Scientist: An arginine lies among largely hydrophobic side chains on our target, a glutathione S-transferase from the grass family, Poaceae.

The target sequence is: MAGGDDLKLLGAWASPFVTRVKLALNFKGLSFEDVEEDLSNKSELLLSSNPVHKKVPVLVHNGKPICESVIIVQYIDEAFAGIGPSLLPSDPYERAIARFWAAYIDDKLVTPWV

The starting 81-residue minibinder is: QSPSIDRIIIIALATIEMILKKVKKEKKKDDDDDEKEKKERKKFLRKMLEILKDLRKYVKDDDKAKKIVDKYIKKAKEALN

This is the structural model for those sequences.
Amino acid sequence: MAGGDDLKLLGAWASPFVTRVKLALNFKGLSFEDVEEDLSNKSELLLSSNPVHKKVPVLVHNGKPICESVIIVQYIDEAFAGIGPSLLPSDPYERAIARFWAAYIDDKLVTPWV
Amino acid sequence: QSPSIDRIIIIALATIEMILKKVKKEKKKDDDDDEKEKKERKKFLRKMLEILKDLRKYVKDDDKAKKIVDKYIKKAKEALN
Repeated sequence: MAGGDDLKLLGAWASPFVTRVKLALNFKGLSFEDVEEDLSNKSELLLSSNPVHKKVPVLVHNGKPICESVIIVQYIDEAFAGIGPSLLPSDPYERAIARFWAAYIDDKLVTPWV
Repeated sequence: QSPSIDRIIIIALATIEMILKKVKKEKKKDDDDDEKEKKERKKFLRKMLEILKDLRKYVKDDDKAKKIVDKYIKKAKEALN
């Protein structure tokens, strides 16, 4: 295991956005600390890691926070390239189409639901 | 073939599965007096079904993706009824 890769996921069990990140980490075979937040009493770590939106998920990689579930998924794919399967295609057109469908589902279904 | 497109789409669809589970739980709790919430839930499910059908056309030549999308279409139809 790479000695410099410390992964914490600030999340909530009922969040579909948090589930998205967990699936990405699991596809890559990456170990992480699963930190359950009380969204009625958010931790200082959450508030300092995502001061703009103060929401989960937040992936903290070696002390550096990454916010927004789709951004986190793409970050995982890039930062851990070559570890486990790729999450997005490498061809630019195929990447654009994959991102289109992910954004379409998110914009039309996931975001309005929550 | 679409080698990596399956994974990001699968991740997005698994998020939809969690939403569908919550919708089914809320449907079982629906009593007679919440007609506005019931109407909005059905409108949402119809939009979900339309989007899944569009995705189904996109992946028509991908056997694994077809099976996954068809599963969610079936679940969305069941949640409507």

Colleague: That is target Arg20, which faces the binder's helix 1. Every structure and binding effect we discuss is inferred by computation, not observed.

Scientist: Substitutions are always in the binder, and the residues they touch are the target's. The first trial is Ile51Val, in helix 2, where isoleucine touches Tyr104, Lys108 and Leu109. Is it predicted to bind worse than the start?

Colleague: No, better, so it becomes the reference, our best design so far. Valine keeps those partners and adds Ile105, perhaps because a smaller branched side chain lets the helix settle closer.

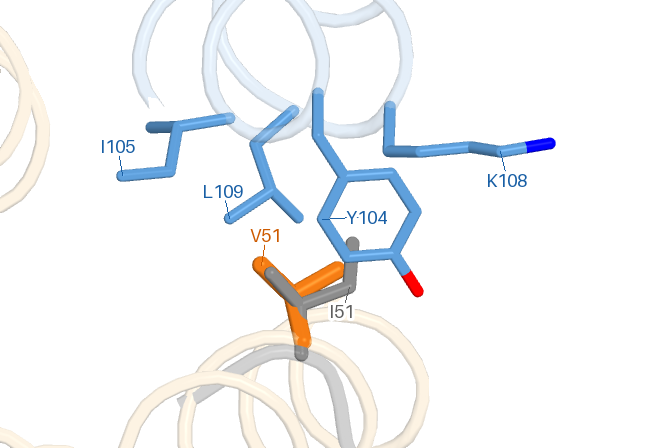
Ile51Val, with the old side chain gray, the new one orange, and target Tyr104, Ile105, Lys108 and Leu109 blue. These views use one predicted model apiece and draw its polar contacts as dashes; some don't hold up in repeat predictions, and the text doesn't count them.

Scientist: Phe44Gln replaces a helix 2 ring resting against Leu109 and Trp113. What is the predicted consequence?

Colleague: Decline. Glutamine keeps Trp113 but loses Leu109; a polar amide probably covers this greasy patch poorly.

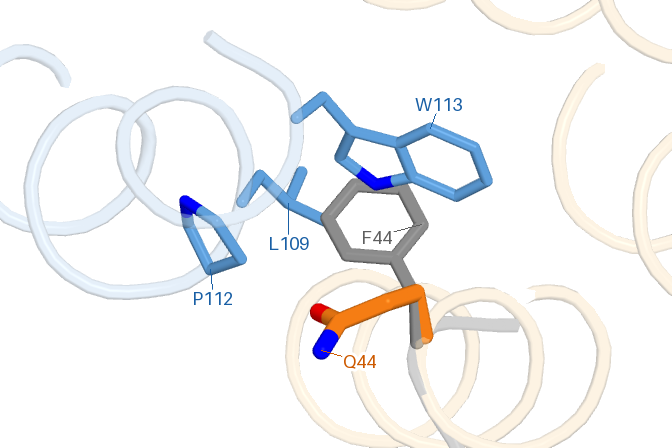
Phe44Gln beside target Leu109, Pro112 and Trp113.

Scientist: Phe44Tyr replaces the same ring. Should it count as a predicted gain of binding?

Colleague: Yes, and it carries forward. Tyrosine retains both partners and hydrogen-bonds to Leu109's backbone, suggesting that a polar group helps here when the ring stays.

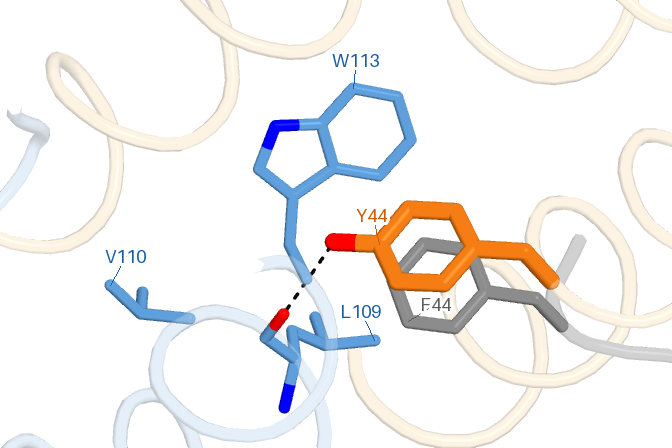
Phe44Tyr beside target Leu109, Val110 and Trp113.

Scientist: Next come Gln1Ser, Ala12Asp and Thr15Ile. Gln1 has no lasting contact; in helix 1, Ala12 touches Ile105 and Thr15 touches Pro16. How does predicted affinity change?

Colleague: It rises, and all three are kept. Asp12 adds a salt bridge to Arg20, Ile15 adds packing against Arg20 and Val110, and Ser1 stays free. Pairing the arginine's charge while covering its stem may help, though no substitution is isolated.

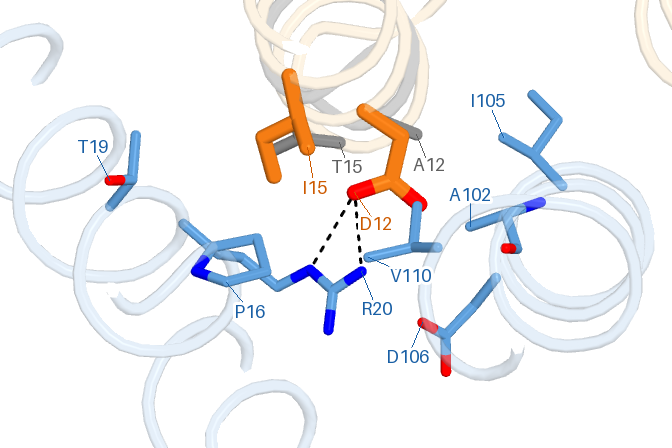
Thr15Ile and Ala12Asp near target Pro16, Arg20, Ile105 and Val110.

Scientist: Asp12Ser, Val51Ala and Asp54Tyr alter that bridge, the valine's packing, and a helix 2 aspartate that touches Trp101 and hydrogen-bonds to Tyr104. Which way does computed affinity move?

Colleague: Steeply downward. The salt bridge and hydrogen bond vanish, and Ala51 loses Ile105 and Lys108. Any of these losses could contribute.

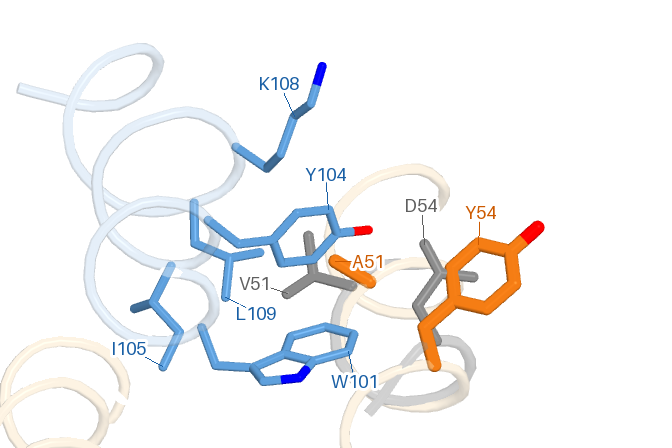
Val51Ala and Asp54Tyr near target Trp101, Tyr104, Ile105 and Lys108.

Scientist: Ile16Val shortens a helix 1 residue lying against Ile105 and Leu109. Is modelled binding worse than the reference's?

Colleague: No, about equivalent, so the reference stands. Valine keeps only Leu109, suggesting that reaching Ile105 from here is dispensable.

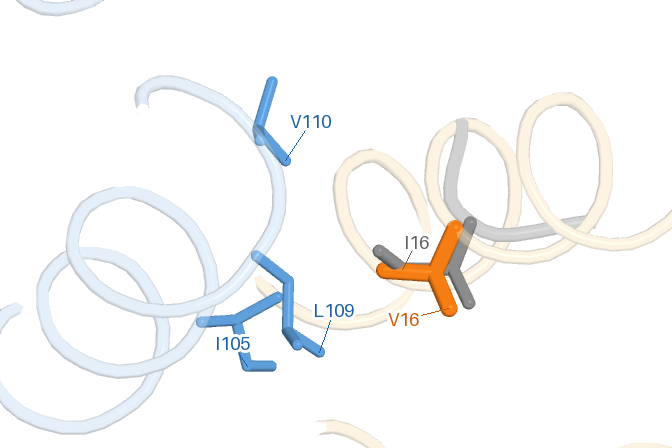
Ile16Val beside target Ile105, Leu109 and Val110.

Scientist: Now take Ile5Ser, Asp6Asn, Ile8Met and Glu26Arg. In the opening loop, Asp6 touches Pro89 and Ala98; in helix 1, Ile8 meets Val73, Leu88 and Ala102 and bonds backbone to backbone with Leu87. The others lack stable partners. The prediction?

Colleague: Improvement, giving a new reference. Met8 keeps Leu88 and the backbone bond, trading its other partners for Arg20 and Val70. Arg26 reaches Trp113, Asn6 keeps Pro89, and Ser5 grazes Ser86 and Leu87. Flexible methionine may fit better, but the credit belongs to the set.

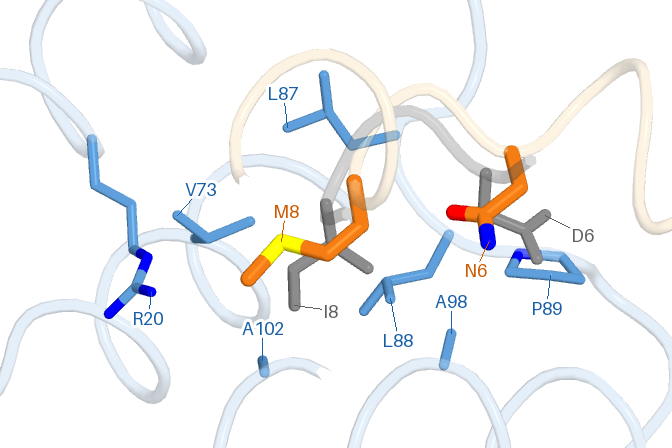
Ile8Met and Asp6Asn near target Arg20, Leu87, Leu88 and Pro89.

Scientist: This trial combines Val23Ile, Asp54Glu and Lys57Asp. Val23, in helix 1, touches Trp113; Asp54 engages Trp101 and Tyr104; nearby Lys57 is free. Is this a predicted gain?

Colleague: No, it is roughly neutral and is not kept. Ile23 only brushes Trp113, and Glu54 loses the Tyr104 hydrogen bond, which therefore seems inessential.

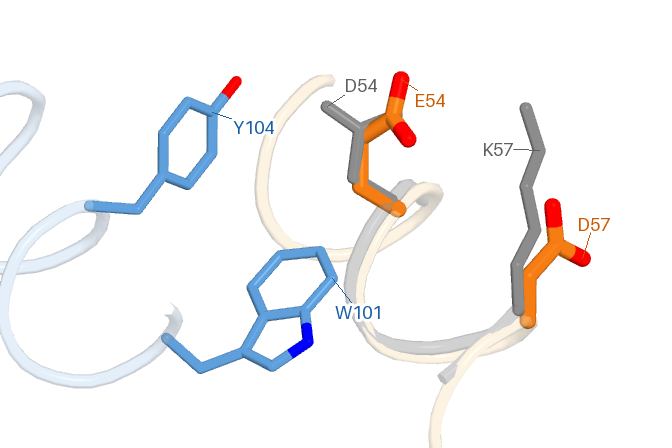
Asp54Glu and Lys57Asp with target Trp101 and Tyr104.

Scientist: Tyr58Asp replaces a helix 2 ring lying against Ile97 and Trp101. What happens to predicted affinity?

Colleague: It falls sharply. Aspartate hydrogen-bonds to Trp101 but loses Ile97, while binder Met8 leaves Arg20 and binder Leu55 leaves Ile105. The new bond apparently cannot replace broad hydrophobic coverage.

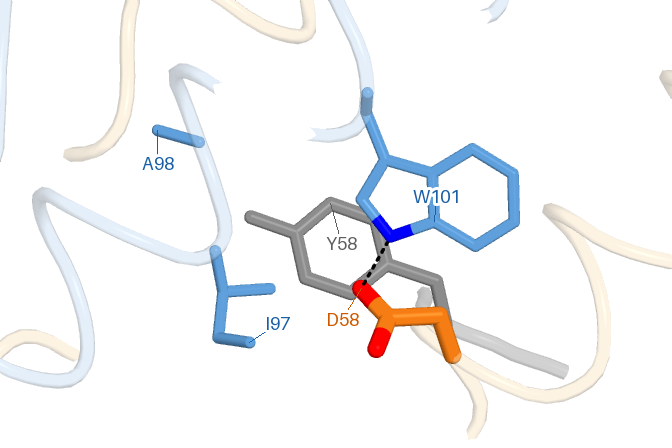
Tyr58Asp beside target Ile97, Ala98 and Trp101.

Scientist: Consider Ile11Phe, Ala14Met and Arg26Ala in helix 1, with Leu55Met in helix 2. Ile11 touches Arg20, Leu23, Ala24 and Phe27; binder Ala14 grazes Leu23; Arg26 meets Trp113; Leu55 meets Trp101 and Ile105. Where does computed affinity go?

Colleague: Downward. Phe11 trades Arg20 for Leu87 and Ala26 loses Trp113, although Met14 rests on Leu23 and Met55 keeps its partners. Binder Arg7, Met8 and Ile10 also lose contacts, so the bulky ring may disturb its neighbours, but the effects cannot be separated.

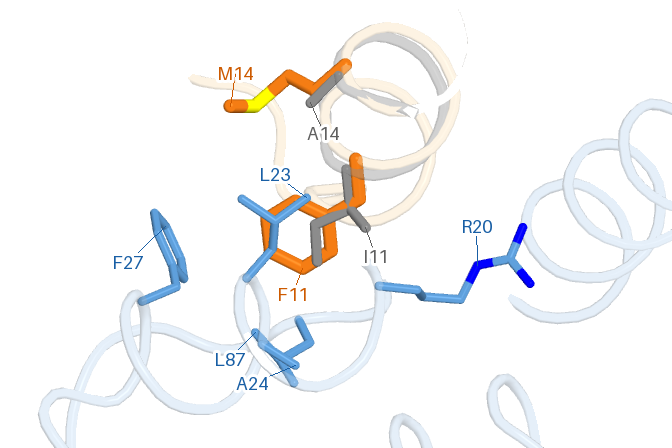
Ile11Phe and Ala14Met near target Arg20, Leu23, Phe27 and Leu87.

Scientist: Next are Pro3Ile, Arg7Lys, Val51Ile and Tyr58Met. Loop residue Pro3 is free; Arg7, in helix 1, touches Phe27, Pro85 and Leu87; Val51 meets Tyr104, Lys108 and Leu109; Tyr58 covers Ile97 and Trp101. Is predicted binding worse?

Colleague: Yes, far worse. Ile3 stays free and Lys7 preserves the arginine's contacts, but Ile51 loses Lys108 and Met58 loses Ile97. The earlier single substitutions make positions 51 and 58 the likelier causes.

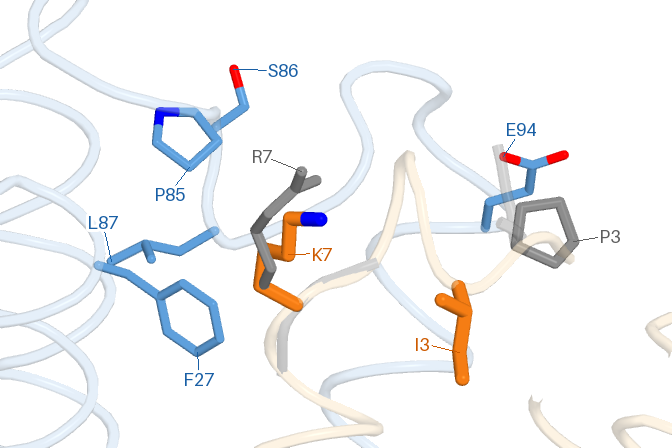
Arg7Lys and Pro3Ile with target Phe27, Pro85, Leu87 and Glu94.

Scientist: Asn6Tyr changes the loop residue touching Pro89. A verdict on the modelled effect?

Colleague: Decline. Tyrosine finds no lasting partner, binder Arg7 loses its backbone hydrogen bond to Leu87, and binder Met8 and Arg26 lose packing. The large ring may unsettle the start of helix 1.

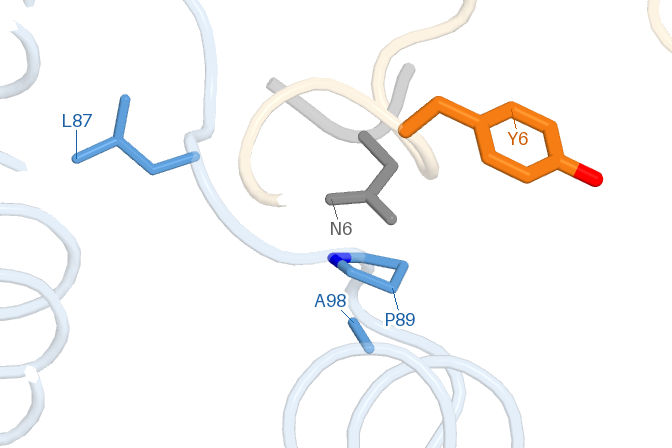
Asn6Tyr with target Leu87, Pro89 and Ala98.

Scientist: Ile16Val and Asp54Glu return, now with Lys47Thr. Ile16 touches Ile105 and Leu109, Asp54 engages Trp101 and Tyr104, and Lys47, in helix 2, skims Lys108 and Leu109. Should we expect a gain in binding?

Colleague: No, the prediction is about neutral, and the reference stays. Val16 loosens, Thr47 settles against Lys108, and Glu54 touches Tyr104 without the hydrogen bond. Small effects may cancel.

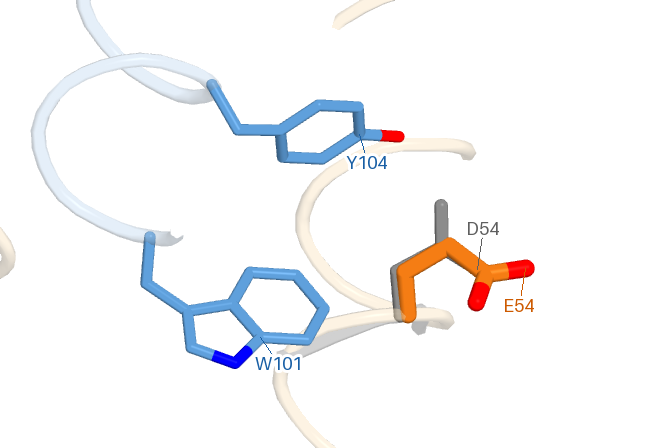
Asp54Glu beside target Trp101 and Tyr104.

Scientist: Glu50Lys reverses a helix 2 charge that has no regular partner. How does predicted affinity respond?

Colleague: It holds about steady, so glutamate stays. Lysine merely brushes Tyr104, and is probably too peripheral to matter.

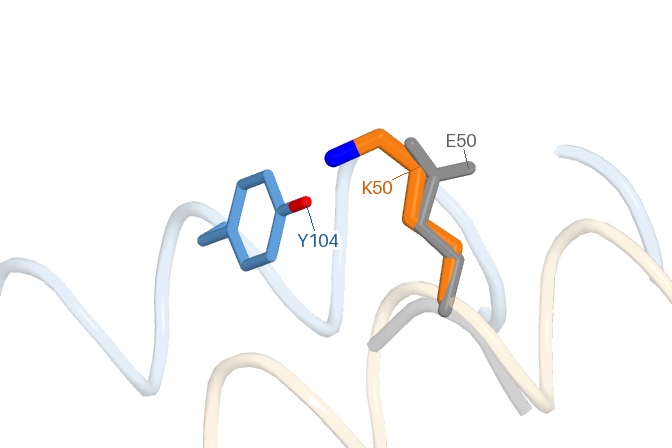
Glu50Lys near target Tyr104.

Scientist: Ile15Val trims a side chain resting on Arg20. Which way does modelled affinity move?

Colleague: Essentially nowhere, and isoleucine stays. Valine keeps Arg20 and adds Val110, while binder Met8 loses Arg20 and Leu88, possibly an even trade.

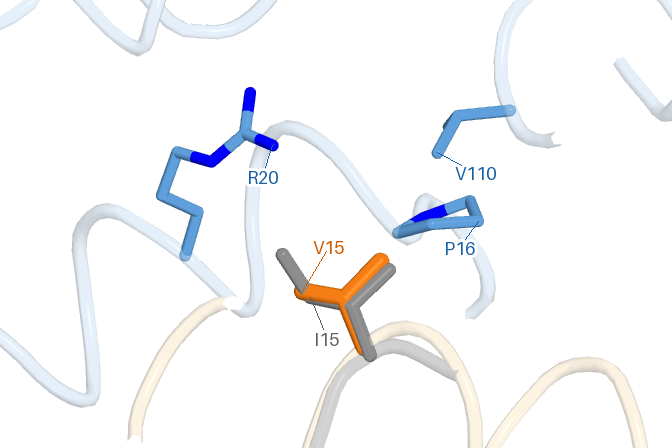
Ile15Val beside target Pro16, Arg20 and Val110.

Scientist: Take Ser2Thr, Asn6Ser, Arg7Leu and Leu55Ala. Loop residue Ser2 grazes Glu94, Asn6 touches Pro89, Arg7 meets Phe27, Pro85 and Leu87, and Leu55 spans Trp101 and Ile105. Is this variant predicted to bind worse?

Colleague: Yes, much worse. The binder cannot be placed reliably on the target, so there are no contacts to explain the result.

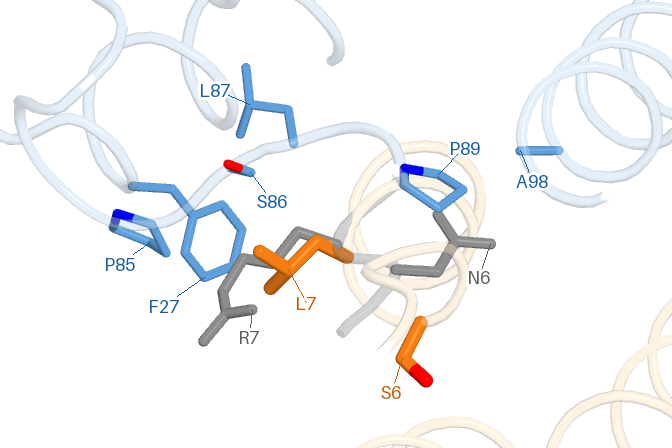
Arg7Leu and Asn6Ser with target Phe27, Pro85, Leu87 and Pro89.

Scientist: Asp34Ser and Glu78Lys change unengaged residues in a loop and helix 3, while Tyr58Asp replaces the ring on Ile97 and Trp101. The computed consequence?

Colleague: Decline. Ser34 and Lys78 stay unengaged, and Asp58 again bonds to Trp101 but loses Ile97, the likely cost. The contacts do not explain why the drop is milder than with Tyr58Asp alone.

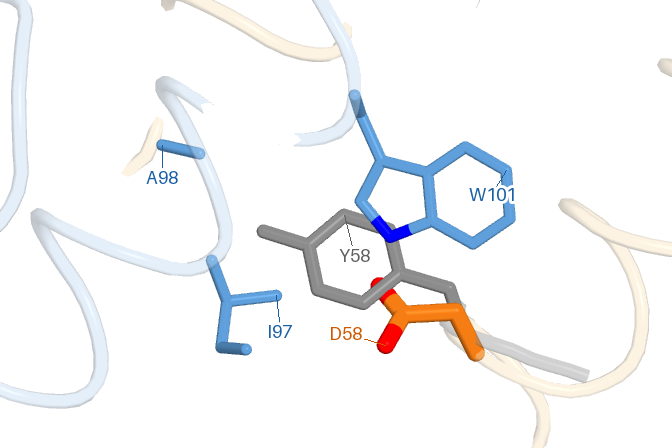
Tyr58Asp near target Ile97, Ala98 and Trp101.

Scientist: Which design is best overall?

Colleague: The reference carrying Gln1Ser, Ile5Ser, Asp6Asn, Ile8Met, Ala12Asp, Thr15Ile, Glu26Arg, Phe44Tyr and Ile51Val. It is predicted to bind far better than the start, with a confidently modelled interface.

Its sequence is: SSPSSNRMIIIDLAIIEMILKKVKKRKKKDDDDDEKEKKERKKYLRKMLEVLKDLRKYVKDDDKAKKIVDKYIKKAKEALN

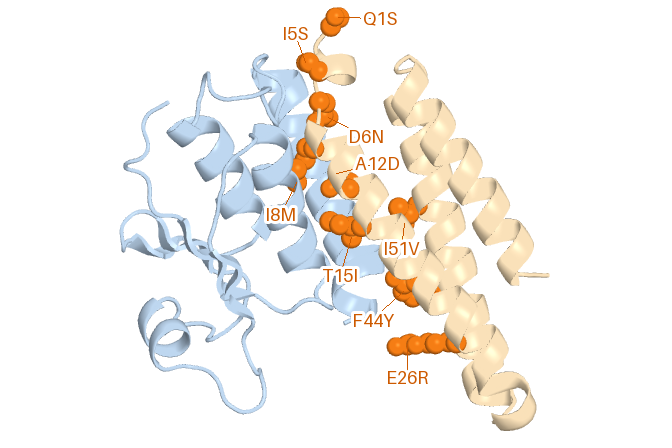
The final complex, with the target pale blue, the binder pale orange, and side chains that differ from the start as orange spheres.

Scientist: So what does this target want from a binder?

Colleague: The predictions favor two largely hydrophobic helical faces with well-placed polar groups. On helix 1, binder Arg7 and Met8 bond through their backbones to target Leu87, while binder Met8, Ile11 and an isoleucine or valine at 15 surround target Arg20, and Asp12 pairs with its charge. Much of that evidence comes from combined substitutions. On helix 2, they favor tyrosine at 44 against target Leu109 and Trp113, valine at 51, and tyrosine at 58 over target Ile97 and Trp101, with binder Leu55 packing between.

Binder positions 16, 50 and 54 appear to tolerate valine, lysine and glutamate respectively. The predictions argue against a bulky ring at 6, possibly also at 11, and against trading the rings at 44 and 58 for smaller polar side chains, even when a hydrogen bond is gained.